# Changing a nanobody's loops against a Pinibacter acyl-CoA thioesterase

A lone tryptophan stood out at this site on the Pinibacter acyl-CoA thioesterase, on a patch of β-strands bordered by loops and a helix. The starting nanobody rested a CDR3 proline against it, while CDR1 and CDR2 hydrogen-bonded to a stretch near the target's N-terminus.

Target sequence: MQEPVGDVYAHTIAVEANDIDELGHVNNIVYVRWVQEAAAAHWNYLADEETKRENAWVVVRHEIDYLSPALISDDVVAKTWVGESGGAKSVRYVDVCSATGKIFAKAKTTWCLLSAQNMRPKRIDEKMLAVLFKK

Starting nanobody: QVQLQESGGGLVQPGGSLRLSCAASGRISSGPLMSWFRQAPGKEREFVAVAGTPGGRSFYADSVQGRFTVSRDDAKNTVYLQMNSLKPEDTAVYYCAIEVGLTPRRSETYWGQGTQVTVSA

Computed backbone of the complex, before any changes:
């Protein structure tokens, strides 16, 4: 069974010295930051200024598989796309890769849509679906 | 269906500068990677730079770090390469490339036809 998926957005990521743990690898906590940065970059690409002012997103769940360690020398790209969306929730996938396609981590993040005016959960309506799955 | 048009190549003396442009036309899905490669005679095509996305970082091959600057204009689907302090070793055909994700595990890379850069006295 295939679920609807959005277009893939690629976001380039800087590996910083402070991201590196005592083993010489990118700390596992850093991947969470990168996942959220990629999501924000994609949202900023998809939404106009009015949509950004009216809406906020909060994370309710991260699921991350760590497959291969990234190093300070790696050129890192996060490739992200929106998956199943309904109710107030939208699932987002992020693959954290090298520029040559080696996969470091795979993430599935559940986001909840809020009204920026009252910070309460808000239904993802057809207008928001059009933004998330922009054609 | 994506077509790439490169410009800006030419002959320049060592220490000189050139600015390459590559405009993409056709149907481009969201979030493409925009990059430059080059190929010297008798050599394999090699990576030069990837233009950073908004809020992201550009990447450079070690051989060009500090001398070349890559940038992109997403509104025009155009990628640029500013090449300063050019050396004879930079002589090559320069190709722009645009990678678009078609599905989460499948991508397509489109290549320009290349523009010649020659650095000689």
């Amino acid at each position: 069974m295939q679920e609807p998926v959005g277009d893939v957005y690629a976001h380039t990521i800087a590996v910083e010295a402070n991201d590196i743990d005592e083993l010489g690898h990118v700390n596992n906590i850093v991947y969470v930051r990168w996942v959220q940065e990629a999501a924000a970059a994609h949202w900023n690409y998809l939404a106009d200024e009015e949509t950004k002012r009216e809406n906020a997103w909060v994370v309710v769940r991260h699921e991350i598989d760590y497959l291969s360690p990234a190093l300070i020398s790696d050129d890192v790209v996060a490739k992200t796309w929106v998956g199943e969306s309904g109710g107030a929730k939208s699932v987002r996938y992020v693959d954290v890769c090298s520029a040559t396609g080696k996969i470091f981590a795979k993430a599935k993040t559940t986001w909840c849509l809020l009204s920026a005016q009252n910070m309460r959960p808000k239904r993802i309506d057809e207008k928001m679906l059009a933004v998330l799955f922009k054609k | 269906q994506v077509q790439l048009q490169e410009s800006g190549g030419g002959l320049v003396q060592p220490g000189g500068s050139l600015r390459l442009s590559c405009a993409a036309s056709g149907r481009i899905s969201s979030g493409p990677l925009m990059s430059w490669f080059r190929q010297a005679p008798g050599k394999e095509r090699e990576f030069v730079a990837v233009a950073g996305t908004p809020g992201g970082r550009s990447f450079y091959a070690d051989s060009v770090q500090g001398r070349f600057t890559v940038s992109r204009d997403d509104a025009k689907n155009t990628v640029y390469l500013q090449m300063n302090s050019l050396k004879p070793e930079d002589t090559a055909v320069y190709y722009c490339a645009i990678e678009v994700g078609l599905t989460p595990r499948r991508s397509e890379t489109y290549w320009g036809q290349g523009t010649q850069v020659t650095v000689s006295a």

All structures and binding effects here were computed, not measured. Numbering runs sequentially along each chain and follows no antibody scheme. Each candidate was made from the baseline, meaning the best design up to that point, and every change was in the nanobody.

## S29H and S30K

Changing two CDR1 serines, S29H and S30K, decreased predicted affinity. S30 had hydrogen-bonded to the backbone of target V8 and leaned on target Y45, while S29 only grazed target D7. The candidate could not be placed reliably, so what the new side chains did is unknown.

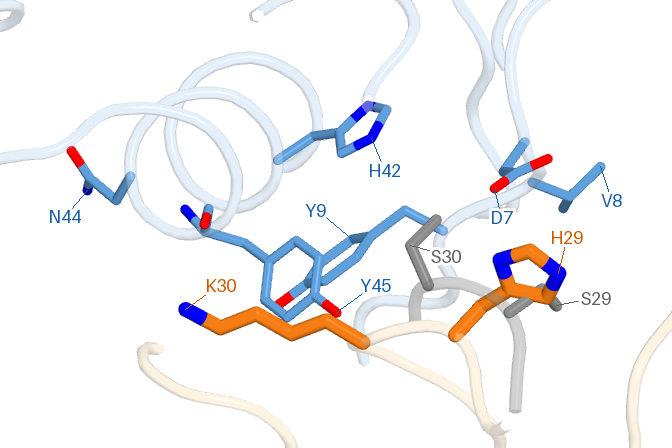
S29H and S30K laid onto the earlier pose, with old side chains gray, new ones orange and target residues, including D7, V8 and Y45, blue. Only one of the repeated predictions is pictured each time, with dashes for its possible hydrogen bonds; the description keeps to bonds found in a majority of the models.

## S30I and P54S

Predicted affinity also decreased with S30I in CDR1 and P54S in CDR2. Isoleucine lacks the hydroxyl that S30 offered to target V8, and serine is more flexible than P54, which had lightly touched target Y9 and H11. Either could have mattered, but no dependable pose emerged.

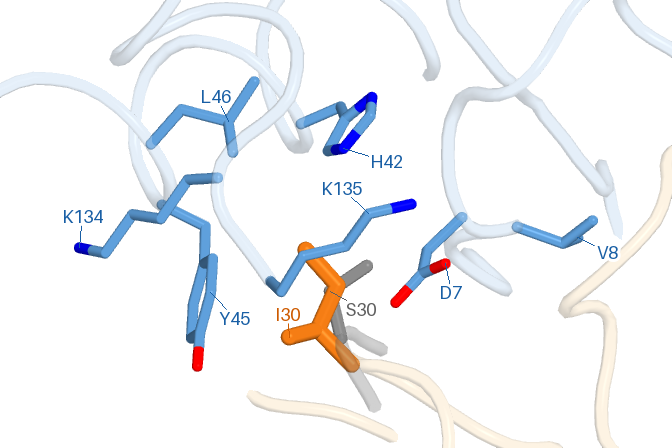
S30I with target D7, V8, Y45 and K134.

## R57S and F59K

The CDR2 pair R57S and F59K lowered predicted affinity. S57 kept the arginine's contacts with target T12 and A14 and added a backbone-to-backbone hydrogen bond to T12. F59 had covered target T12, D75 and V76, whereas K59 reached only D75, forming a salt bridge. Nanobody T53 also shifted from target H11 to the A10 backbone. The new charge pair may have been poor compensation for the ring's broad packing.

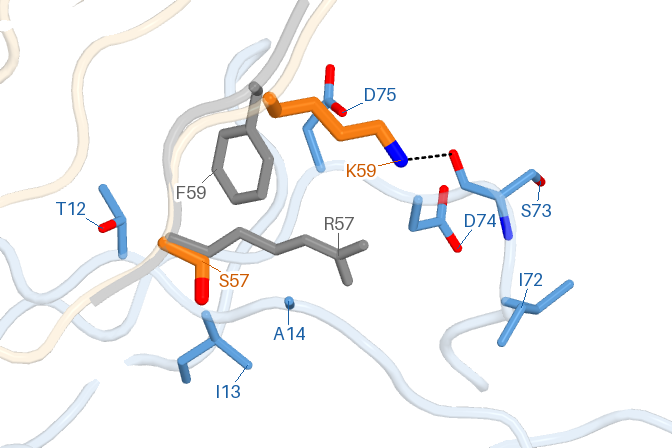
R57S and F59K with target T12, A14 and D75.

## G31H and R57K

With G31H in CDR1 and R57K in CDR2, predicted affinity was essentially unchanged, and the starting design remained the baseline. H31 preserved glycine's backbone bond to target A10, added another hydrogen bond to that backbone and lay against target Y9. K57 reproduced the arginine's contacts with target T12 and A14, and nanobody S30 gained bonds to target D7 and Y45. Why these extra contacts brought no benefit is unclear.

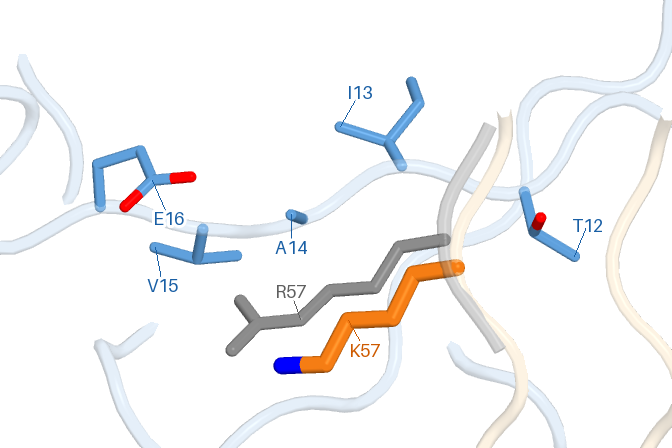
R57K beside target T12, I13 and A14.

## S30R and G31L

Combining S30R and G31L in CDR1 decreased predicted affinity sharply. The original residues had held the target backbone at V8 and A10, and the candidate had no trustworthy pose. Since histidine had just been accommodated at position 31, a strict need for glycine seems unlikely.

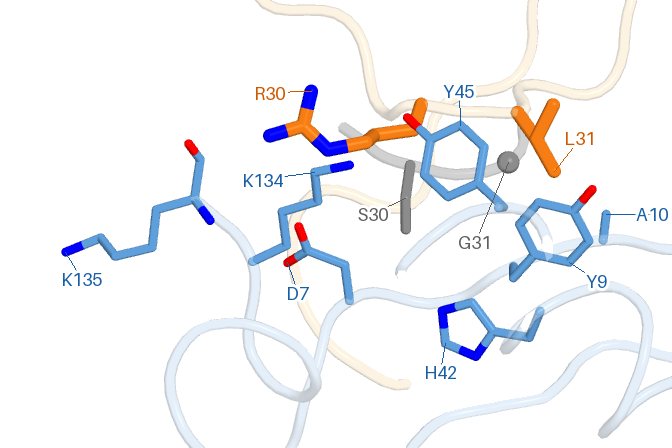
S30R and G31L laid onto the earlier pose, near target D7, Y9, A10 and Y45.

## T53N and R57K

T53N and R57K, both in CDR2, produced a large increase in predicted affinity, and both entered the baseline. T53 had engaged target H11 and T12. N53 instead packed against target Y9 and hydrogen-bonded to the A10 backbone. K57 retained the arginine's contacts, adding a backbone-to-backbone bond with target T12 and packing against I13. Elsewhere, the backbones of nanobody S30 and G101 gained bonds to target D7 and V8, respectively.

All three loops now hydrogen-bonded to the same target segment, which plausibly explains the gain. Asparagine's short amide is well suited to exposed backbone. The earlier neutral result involving R57K hints that T53N mattered, but neither change was tested alone.

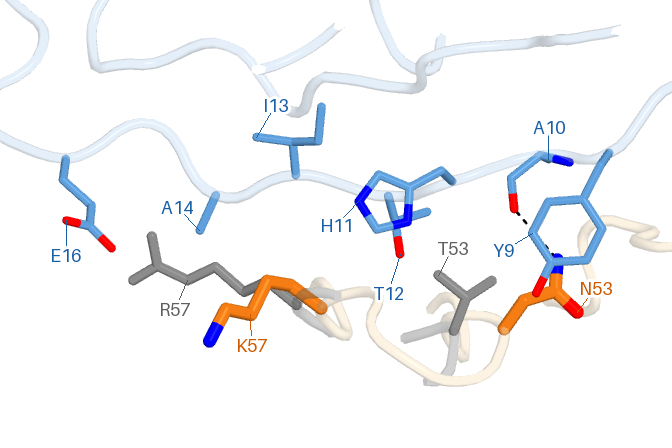
T53N and R57K along target Y9 through A14.

## V100N and T103H

Predicted affinity increased with the CDR3 changes V100N and T103H, and both were carried forward. Position 100 had no consistent target contact before or after, and position 103 only brushed target V8 in either form. Nanobody P104 did gain packing against V8, so the loop may have settled differently, but direct contacts from the new residues do not explain the result.

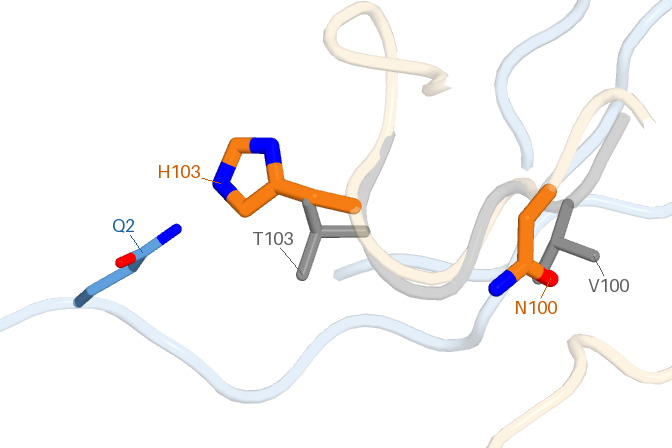
V100N and T103H with target Q2.

## G52L and G101T

G52L in CDR2 with G101T in CDR3 caused a steep decrease in predicted affinity. G52 had been just within reach of target T12, and G101 had paired its backbone with target V8. Adding branched side chains so near the target may have crowded it, although there was no reliable pose to confirm this.

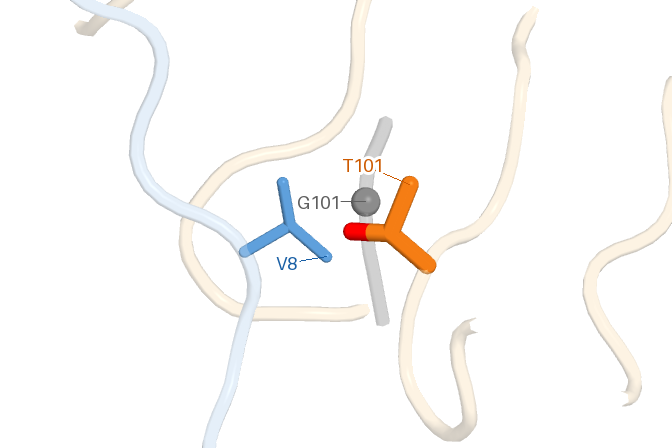
G101T beside target V8.

## S29D and G31I

For the CDR1 candidate carrying S29D and G31I, predicted affinity decreased greatly. S29 had rested against target D7, and D29 put a negative charge near that aspartate while packing against target V8. I31 kept the backbone bond to target A10, added one to V8 and touched Y9 and Y45. However, nanobody S30, P54 and K57 each lost a backbone hydrogen bond. Repulsion and a disturbed alignment may have outweighed the added packing.

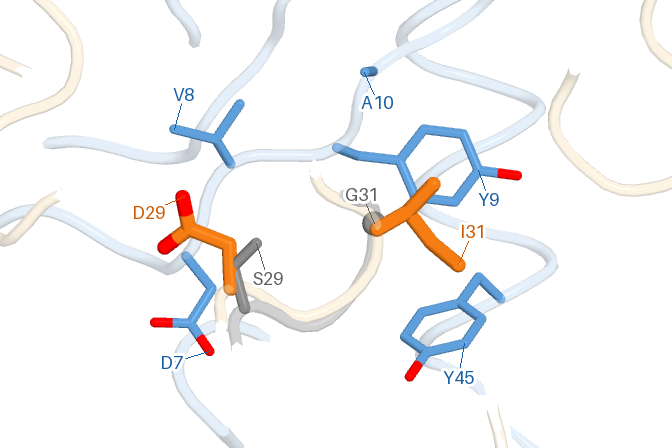
S29D and G31I with target D7, V8, Y9, A10 and Y45.

## S29F and G56I

A large decrease in predicted affinity followed S29F in CDR1 and G56I in CDR2. Both put bulky hydrophobic groups in place of small residues, one against target D7 and the other at the fringe of target H11 and T12. A poor fit with those polar neighbors is possible, but the complex was too uncertain to interpret.

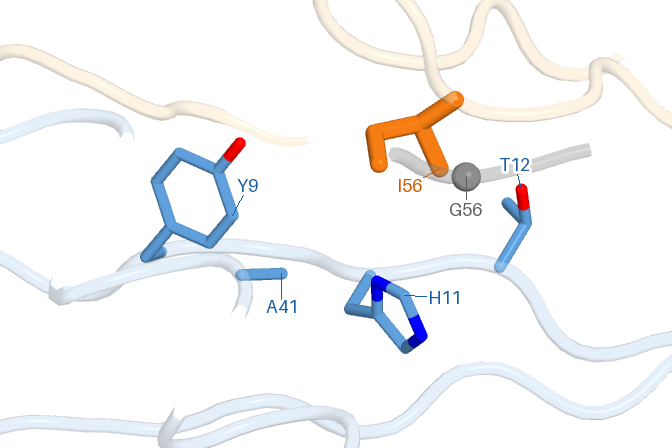
G56I near target Y9, H11, T12 and A41.

## G31P and P104I

G31P in CDR1 and P104I in CDR3 strongly decreased predicted affinity. P31 touched target Y9 and Y45 but lost the backbone bond to A10, consistent with proline having no amide hydrogen to donate. I104 kept the original proline's contacts with target V8 and W81 but no longer reached V5. Nanobody L33 also lost target V77, so the cost may have been spread across the interface.

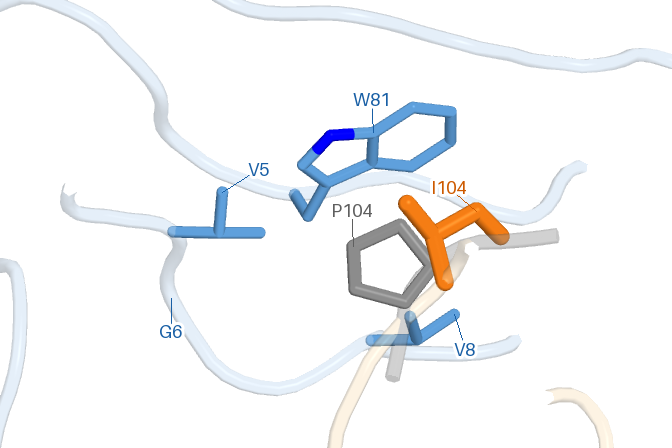
P104I with target V5, V8 and W81.

## R27Q and S29R

Predicted affinity fell substantially with R27Q and S29R in CDR1. Q27 made no lasting contact, removing a positive charge from near target K135. R29 kept serine's packing against target D7 and added a salt bridge, but brought positive charge back toward K135. Nanobody S30, P54 and G101 lost backbone bonds to target Y45, Y9 and V8, respectively, which probably cost more than the bridge returned.

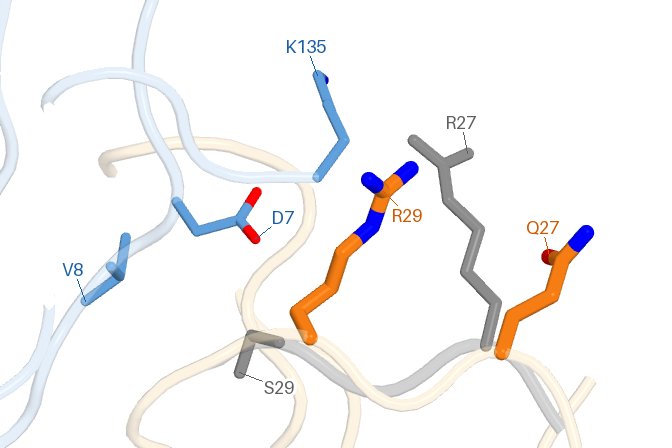
R27Q and S29R with target D7, V8 and K135.

## L33V and L102P

Pairing L33V in CDR1 with L102P in CDR3 decreased predicted affinity markedly. L33 had packed against target A10 and V77, which the shorter valine scarcely reached. P102 lost leucine's faint contact with target D7, and nanobody P54 and G101 lost their backbone bonds. Looser packing, a loop reshaped by proline, or both could account for this.

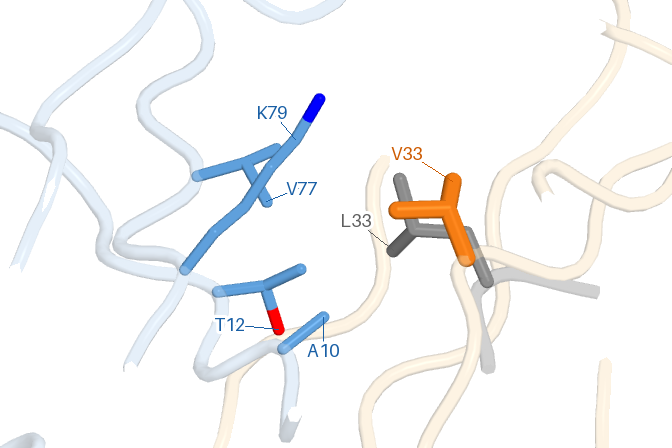
L33V with target A10, V77 and K79.

## P54S and G101I

The candidate with P54S in CDR2 and G101I in CDR3 showed a large decrease in predicted affinity. S54 maintained proline's backbone bond to target Y9. I101 packed against target V8 and K79 but gave up glycine's backbone pairing with V8. That exchange looks like the likelier cause, though P54S may have contributed.

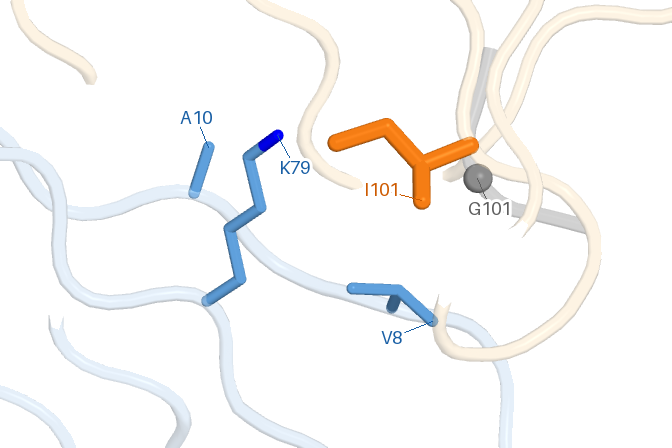
G101I with target V8, A10 and K79.

## N53W and G101Q

N53W in CDR2 and G101Q in CDR3 reduced predicted affinity. W53 still touched target Y9 and also reached Y45, but lacked asparagine's bond to the A10 backbone. Q101 preserved the backbone pairing with target V8 and packed against it, while nanobody P104 lost its own V8 contact. Nanobody P54 also lost its bond to target Y9, and F59 its contact with target V76. The larger side chains seem to have gained contacts at other residues' expense.

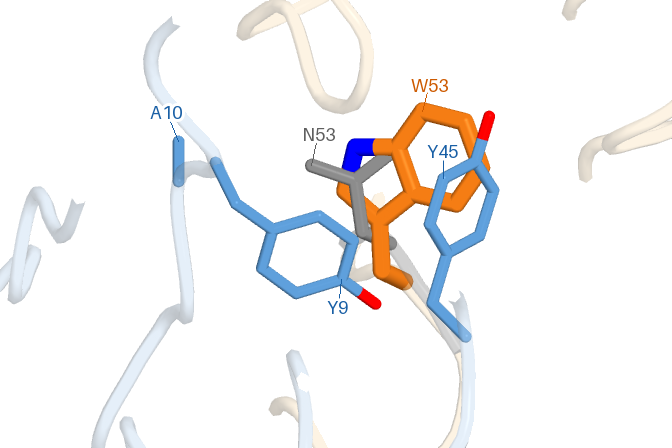
N53W with target Y9, A10 and Y45.

## G55P and E99Y

Predicted affinity decreased when G55P in CDR2 was combined with E99Y in CDR3. G55 had only skimmed target H11, whereas P55 packed against target A41. Y99 lay against target K79, but a neutral ring could not reproduce glutamate's salt bridge. Nanobody N53 also traded its usual contacts for a hydrogen bond to target Y9. Either the missing charge pair or the CDR2 rearrangement could have been responsible.

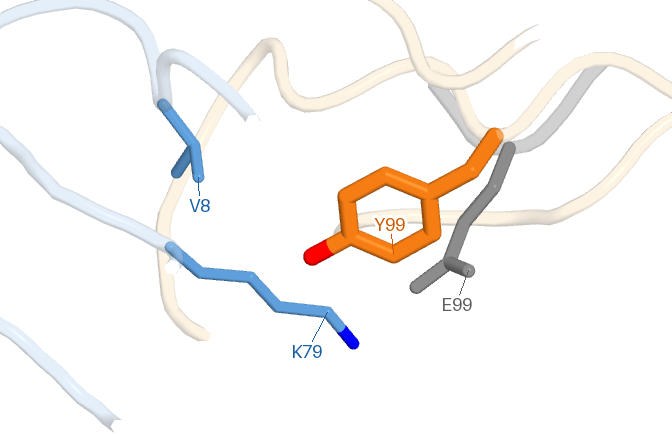
E99Y with target V8 and K79.

## S30R and S58N

S30R in CDR1 and S58N in CDR2 increased predicted affinity, and both joined the baseline. R30 gave up serine's side-chain bond to target D7 and backbone bond to Y45, but kept the backbone bond to D7 and the Y45 packing. It also reached target K134 and K135, so its long side chain may have packed well enough to offset the like charge of K134. Nanobody P54 gained contact with target Y45, while position 58 had no consistent contact in either form.

S30R had fared very differently alongside G31L on the starting design, which suggests that its partner change or the surrounding loops mattered.

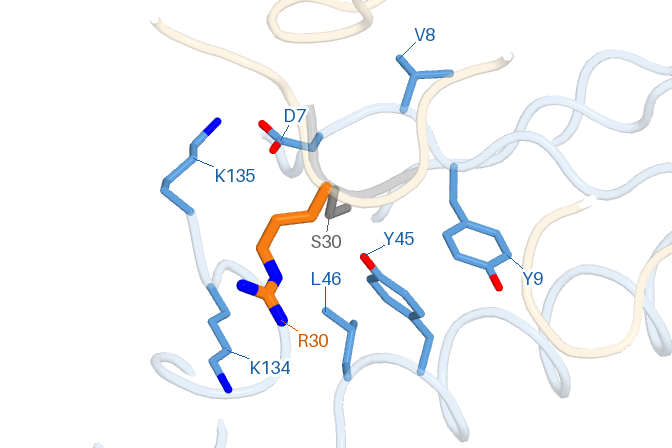
S30R with target D7, Y45, K134 and K135.

## N53W and G101L

With N53W in CDR2 and G101L in CDR3, predicted affinity decreased sharply. N53 and G101 had bonded to the target backbone at A10 and V8, respectively. No convincing pose was found, so crowding at those positions remains only a plausible explanation.

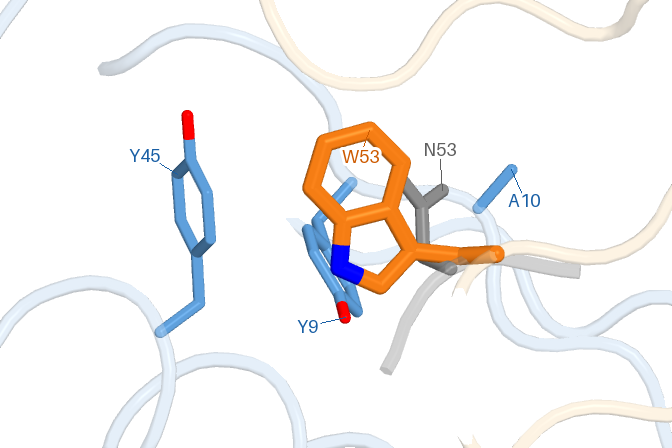
N53W near target Y9, A10 and Y45.

## What this target wants from a binder

The best design overall carried S30R, T53N, R57K, S58N, V100N and T103H. Its interface was modelled with confidence, and its predicted affinity was far above that of the start.

Final nanobody: QVQLQESGGGLVQPGGSLRLSCAASGRISRGPLMSWFRQAPGKEREFVAVAGNPGGKNFYADSVQGRFTVSRDDAKNTVYLQMNSLKPEDTAVYYCAIENGLHPRRSETYWGQGTQVTVSA

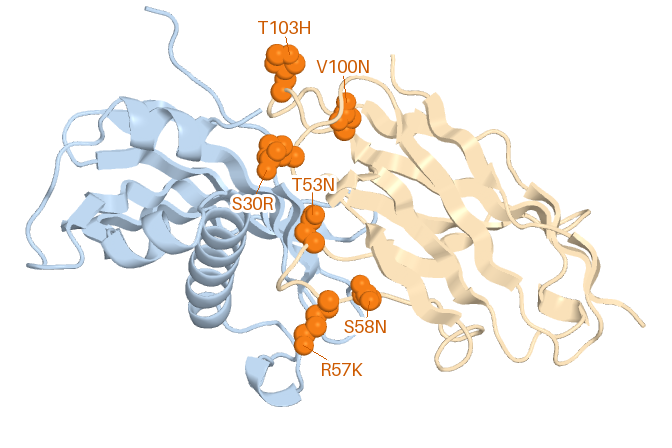
The final complex, with the target pale blue, the nanobody pale orange and side chains that differ from the start as orange spheres.

The predictions favored a binder that follows target D7 through T12 with hydrogen bonds, mostly from its own backbone. Nanobody R30 met target D7, G101 met V8, P54 met Y9, G31 and N53 met A10, and K57 met T12. This arrangement appeared to suit a compact polar side chain at 53 and glycine at 101.

Around those bonds, the favored nanobody had a leucine at 33 long enough to reach target A10 and V77, an aromatic ring at 59 over target T12, D75 and V76, and an acid at 99 facing target K79. Proline at 104 fitted against target V5, V8 and W81, while a small residue at 29 sat beside target D7.

Because changes came in pairs, single-position preferences remain inferences. Still, every candidate that enlarged nanobody S29 or G101 lost predicted affinity, as did those with tryptophan at 53 or with leucine, isoleucine or proline at 31. Above all, the predictions argued against gaining a salt bridge or extra packing at the cost of backbone hydrogen bonds along target D7 through T12.